# Tuning a nanobody against TusA, residue by residue

The surface of TusA covered by this nanobody was built mostly from β-strands, with part of a helix and a few loop residues alongside. It offered a mix of exposed backbone, nonpolar side chains and charges. TusA is a small sulfurtransferase, and this version came from Alphaproteobacteria.

Target sequence: MKHRAYVRIMDLEIDALGLLCPLPVLRLRKRMEPLQSGAEVRLIADDPAAIVDVPHFCNESGHSFVGMTEKNGQLEFIIRKG

Starting nanobody: EVQLVESGGGVVQPGGSLRLSCAASGFTLKYYIMEWVRQAPGKGPEWVSSITADGSTTLYADSVKGRFTISRDNSKNTLYLQMNSLRPEDTALYYCARGDGPLSSEGSGNFDYSSQGTLVTVSS

Every structure and outcome here was computed, not measured. In each round, a script made one or two substitutions in the parent, the best design up to that point. Numbering runs sequentially along each chain and follows no antibody scheme.

In the starting model, the binder's Y31, in CDR1, lay against the target's helix residues I51 and P55 and made a backbone hydrogen bond with target M68. In CDR2, A53 and D54 made backbone hydrogen bonds with target V66 and F65, respectively.

## Round 1: G109L

The binder's G109, in the long stretch corresponding to CDR3, had no consistent contact with TusA. The G109L substitution boosted predicted affinity for the target, and the variant became the parent.

The leucine had no consistent contact either, but the binder's S56 gained a hydrogen bond to target S64. Replacing a flexible glycine may have restrained the loop, although nearby contacts offered no explanation.

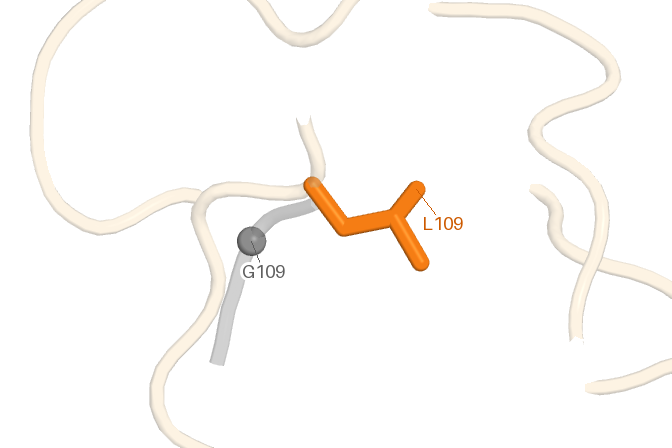
G109L, with the old residue (gray) laid onto the pose of the new (orange); target residues, blue in other close-ups, are too distant to appear. Here and below, any dashes link polar atoms that lie close in one sampled model; the text follows the consensus of the predictions, so the two can differ.

## Round 2: N110Y

Next door, the binder's N110 also lacked a regular partner on TusA. Weaker binding was computed for N110Y, and it was dropped.

The tyrosine found no partner, the nanobody shifted, and its P102 lost contact with target R8. The bulky ring may have acted indirectly by rearranging the loop.

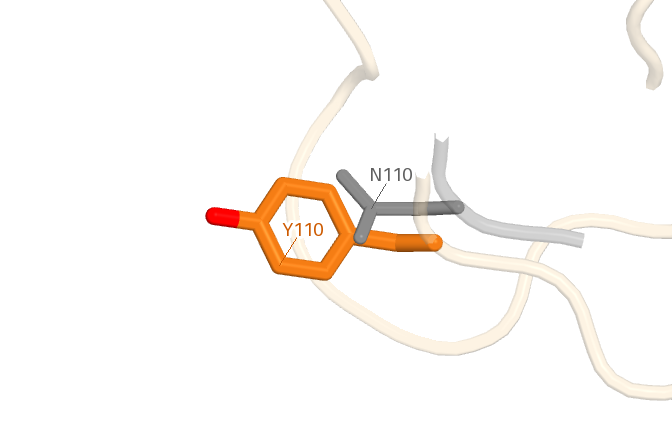
N110Y, with no target residue near enough to draw.

## Round 3: D100R

The binder's D100 rested against target T69 and formed a salt bridge with target K71. The predicted effect of D100R on binding was detrimental, so the aspartate stayed.

Arginine put a positive charge beside that lysine. Trading attraction for repulsion probably accounted for the cost in this parent.

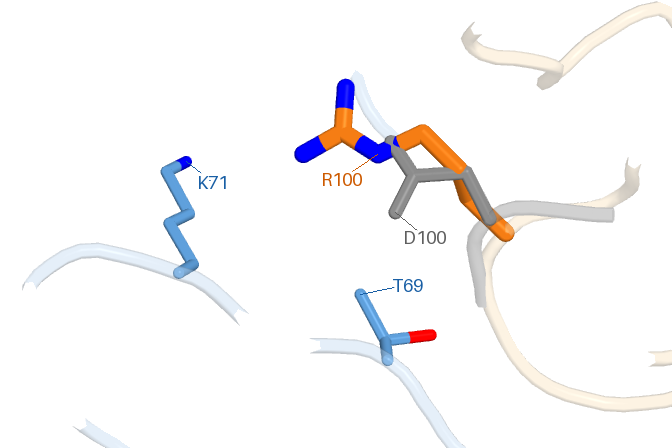
D100R beside target T69 and K71.

## Round 4: Y32L

In CDR1, Y32 packed against target M68. The Y32L variant showed sharply reduced predicted binding and was discarded.

It could not be placed reliably on TusA, leaving no new contacts to interpret. Aromatic rings often pair well with methionine, and leucine may have been unable to replace that broad, flat surface.

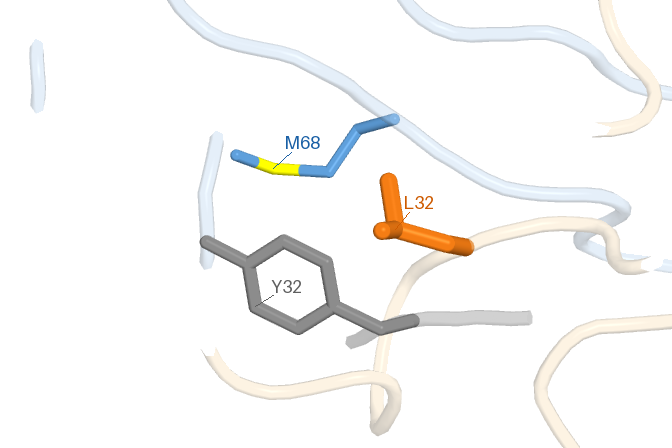
Y32L with target M68.

## Round 5: G101R and L103I

The binder's G101 grazed target T69 and I78, while its L103 lightly touched target R8, V66 and R80. Taken together, G101R and L103I appeared to disfavor binding in the model, and neither was kept.

R101 packed against target Y6, and I103 only brushed target R8. The nanobody shifted, with its P102 leaving target R8 for I78. Making room for arginine may have displaced the loop, but this round could not separate the two substitutions.

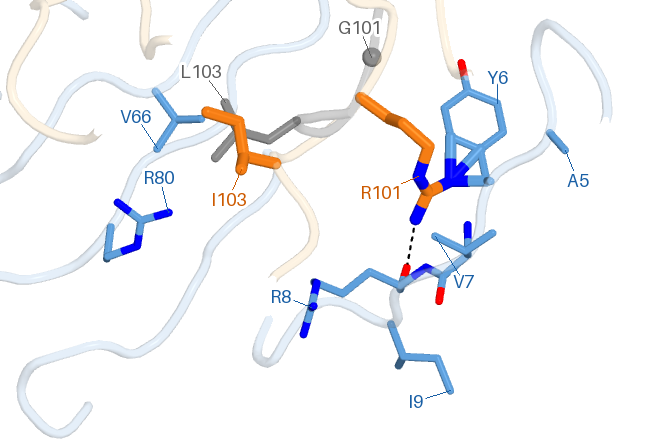
G101R and L103I with target residues A5 through I9, V66 and R80.

## Round 6: I33A

I33, in CDR1, sat against target V66. The modelled interaction made by the I33A variant gained strength over the parent, and the alanine was carried forward.

A33 only skimmed target V66 and G67. Elsewhere in the binder, P102 now packed against target I78 and L103 against target V66, while D54 lost its packing with target S64. A smaller side chain may have let the neighboring loop settle closer to TusA.

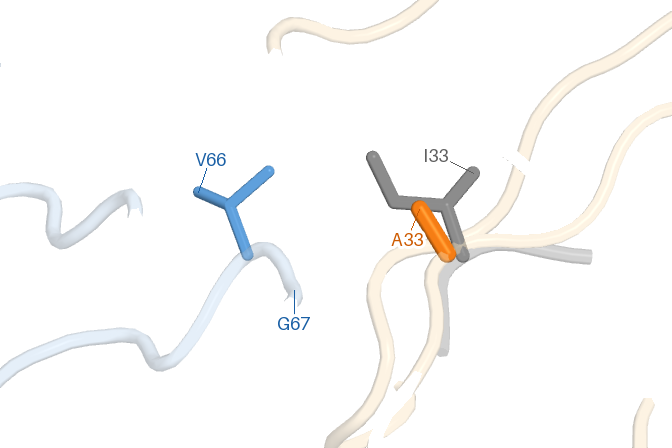
I33A next to target V66 and G67.

## Round 7: A33V and T52D

The binder's A33 lightly touched target V66 and G67, and T52, in CDR2, packed against the same valine. The A33V and T52D substitutions severely compromised predicted affinity, and the parent stood.

No dependable binding arrangement emerged. Aspartate would place a charge against a nonpolar side chain, and valine would restore some of the bulk just removed. Either or both could have contributed.

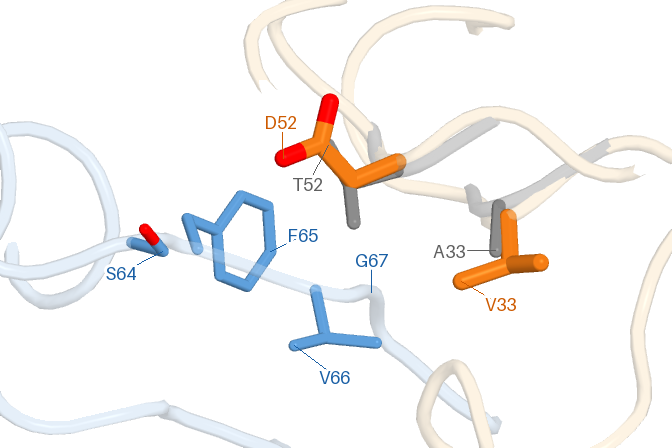
T52D and A33V laid onto the parent's pose, with target S64, F65, V66 and G67.

## Round 8: D100R and S104R

The binder's D100 packed against and hydrogen-bonded to target T69, besides pairing with target K71. Its S104 had no lasting contact. Essentially unaltered binding was computed for D100R with S104R, so the parent was retained.

R100 still lay against T69 but faced the like charge of K71. R104 formed a salt bridge with target E40, while also approaching the positive target R80, and the binder's L103 lost its packing with target V66. The new bridge may have offset the lost one.

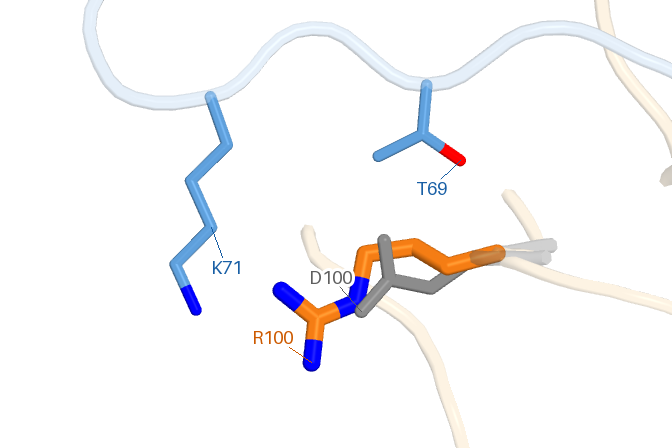
D100R in the double variant, with target T69 and K71.

## Round 9: A53S

In CDR2, A53 nestled against target F65 and shared a backbone hydrogen bond with target V66. The predicted effect of A53S on binding was strongly detrimental, and it was rejected.

The complex was too uncertain to reveal new contacts. Serine adds only a hydroxyl, which suggested that this spot had little tolerance for extra size or polarity.

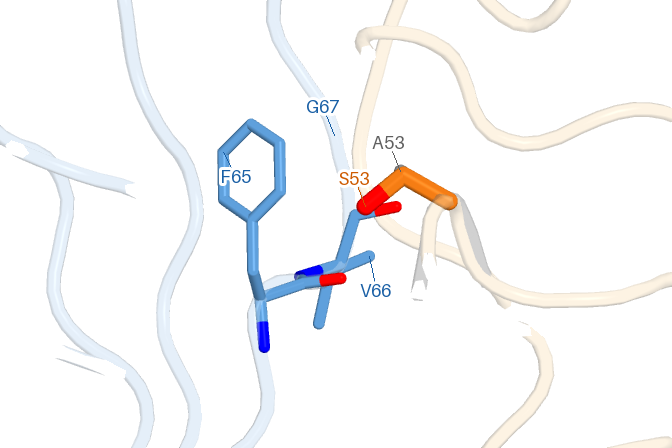
A53S superimposed on the parent's pose, near target F65, V66 and G67.

## Round 10: D54N

The binder's D54 packed against target F65 and hydrogen-bonded to that residue's backbone through both its own backbone and its side chain. The D54N variant showed greatly reduced binding in the prediction and was set aside.

N54 made only glancing contact with F65, and both hydrogen bonds were gone. Asparagine is nearly the same size as aspartate, so the carboxylate's charge or ability to accept hydrogen bonds probably mattered.

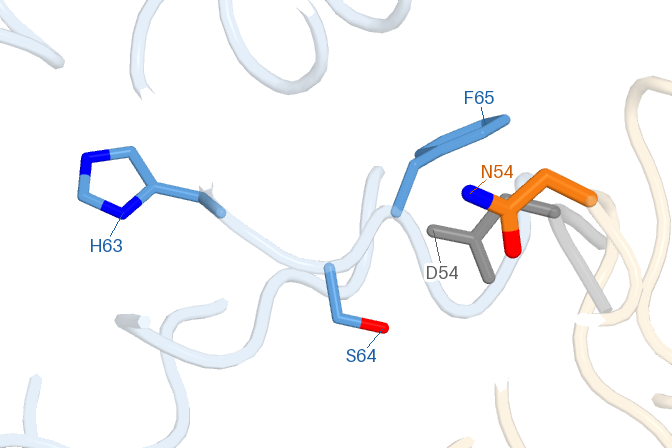
D54N alongside target H63, S64 and F65.

## Round 11: D100R and G107A

The parent's D100 engaged target T69 and K71, whereas its G107 had no stable contact. As a pair, D100R and G107A appeared to be binding-neutral in the model and were not adopted.

R100 brushed target M68 and T69, without the close approach to target K71, and A107 just reached target H3. Avoiding that repulsion may have softened the charge reversal, but these faint contacts did not explain what made up for the missing salt bridge.

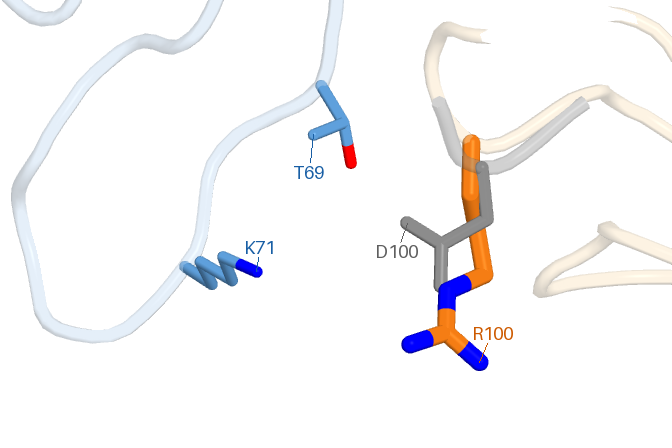
D100R in the variant also carrying G107A, with target T69 and K71.

## Round 12: L103I

The binder's L103 leaned on target V66. The predicted interaction made by the L103I variant kept about the strength of the parent, which stayed in place.

I103 lightly touched target R8, V66 and R80, and the binder's D54 regained packing against target S64. Either nonpolar side chain seemed acceptable. That pointed toward G101R as the problem in round 5, although the parent had changed since then.

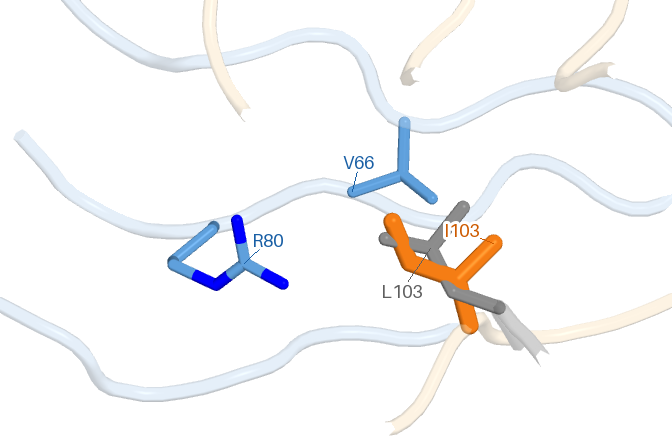
L103I with target V66 and R80.

## Round 13: T57E and S104R

T57, in CDR2, made only marginal contact with target S64 and R80, and the binder's S104 had no regular partner. Together, T57E and S104R boosted predicted affinity, and both entered the parent.

E57 packed against both of those target residues, with a hydrogen bond to S64 and a salt bridge to R80. R104 again paired with target E40, and the binder's A53 added a backbone hydrogen bond to target F65. Complementary charges likely helped, and the glutamate may have eased the repulsion between binder R104 and target R80 seen in round 8. Neither substitution was tested alone, so the credit belonged to the pair.

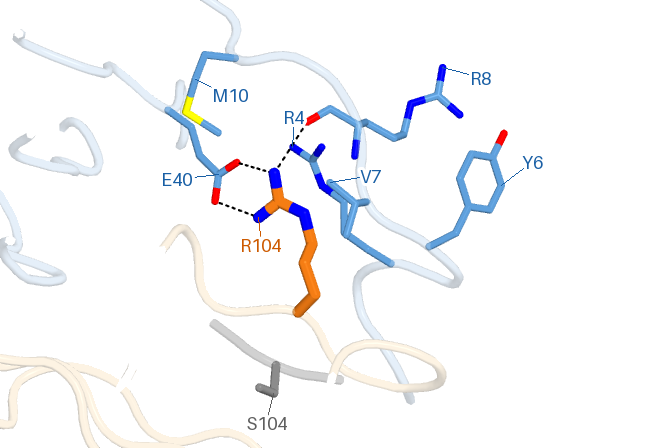
S104R among target R4, Y6, V7, R8, M10 and E40.

## Round 14: G99F

The binder's G99 lay just within reach of target M68 and T69. Much weaker binding was computed for G99F, and the glycine was kept.

The nanobody moved, leaving the phenylalanine only a faint contact with T69. The loop may have needed glycine's small size or backbone freedom to hold its shape.

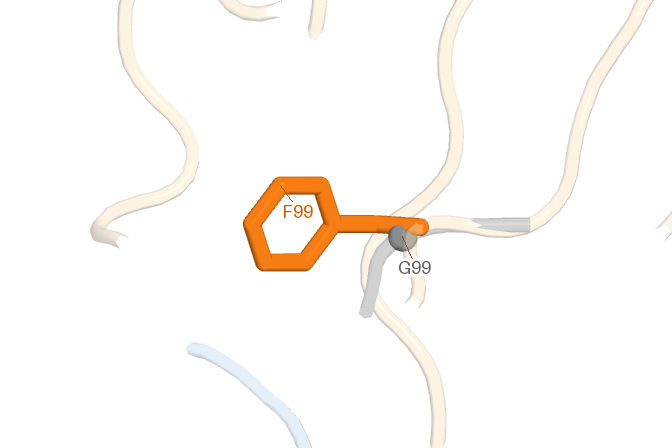
G99F, with no target residue within drawing range.

## Round 15: T52G and D54M

In CDR2, T52 rested on target V66, while D54 held target F65 through packing and hydrogen bonds. The combined effect of T52G and D54M on predicted binding was highly detrimental, and both were dropped.

G52 scarcely reached V66. M54 packed against target N59 and F65 but made neither hydrogen bond. Other binder residues suffered too: A53 lost its backbone bond to target F65, S56 its hydrogen bond to target S64, and E57 its packing against that serine. The binder's F111 gained contact with target H3. New packing apparently could not replace the polar network, though neither substitution could be singled out.

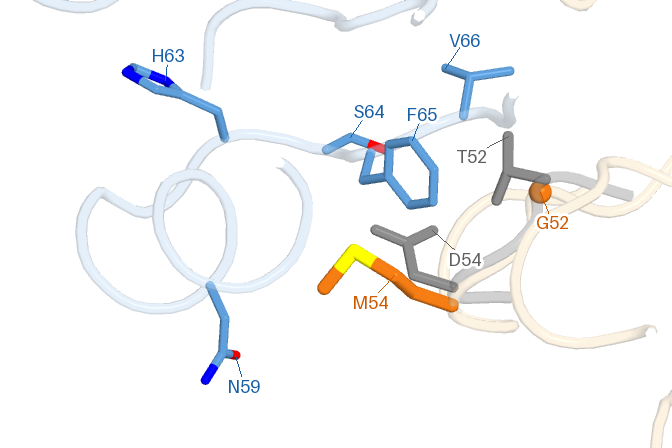
D54M and T52G with target N59, H63, S64, F65 and V66.

## Round 16: A53H

The binder's A53 now made backbone hydrogen bonds with target F65 and V66 and packed against the former. The A53H variant showed drastically reduced predicted binding and was not kept.

The model gave it no trustworthy position on TusA. As with serine, a larger, more polar side chain probably fitted poorly where the two backbones met.

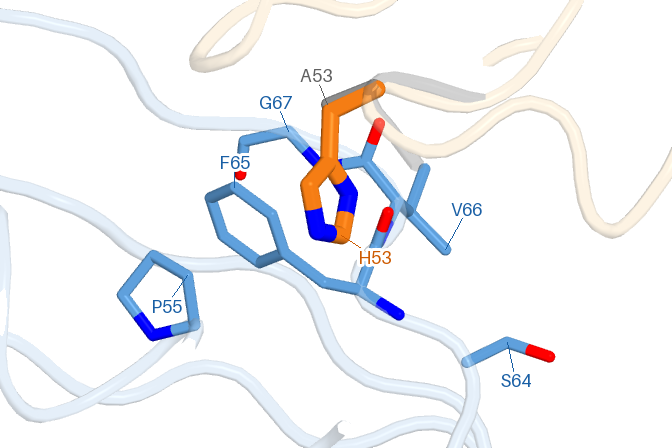
A53H overlaid on the parent's pose, with target P55, S64, F65, V66 and G67.

## What TusA wants from a binder

The best design came from round 13 and carried I33A, T57E, S104R and G109L. Its predicted binding was far better than that of the starting nanobody, and its interface was modelled with confidence.

Final nanobody: EVQLVESGGGVVQPGGSLRLSCAASGFTLKYYAMEWVRQAPGKGPEWVSSITADGSETLYADSVKGRFTISRDNSKNTLYLQMNSLRPEDTALYYCARGDGPLRSEGSLNFDYSSQGTLVTVSS

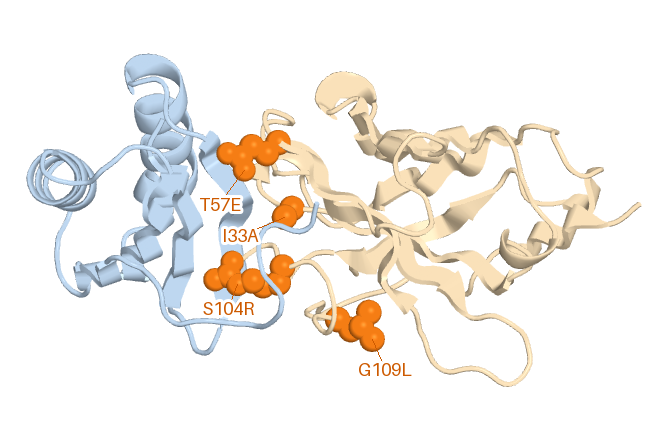
The final complex, with TusA in pale blue, the nanobody in pale orange and the substituted side chains as orange spheres.

The predictions favored a binder that hydrogen-bonded to the target's backbone at F65, V66 and M68. On the nanobody, that meant a small alanine at 53 and an aspartate at 54, supported by T52 against target V66. Y31, which was never varied, covered the target helix, and an aromatic Y32 lay against target M68. Alanine was preferred to isoleucine at binder position 33, leucine or isoleucine served at 103, and leucine at 109 helped without a steady contact.

Around that core, the predictions favored complementary charges: binder D100 with target K71 and, introduced together, binder E57 with target R80 and binder R104 with target E40.

They argued against enlarging binder position 53, replacing the carboxylate at 54, exchanging the ring at 32 for leucine, or putting bulky rings at 99 or 110. Reversing the charge at 100 brought no gain in any combination, and both paired changes that removed T52 fared very poorly.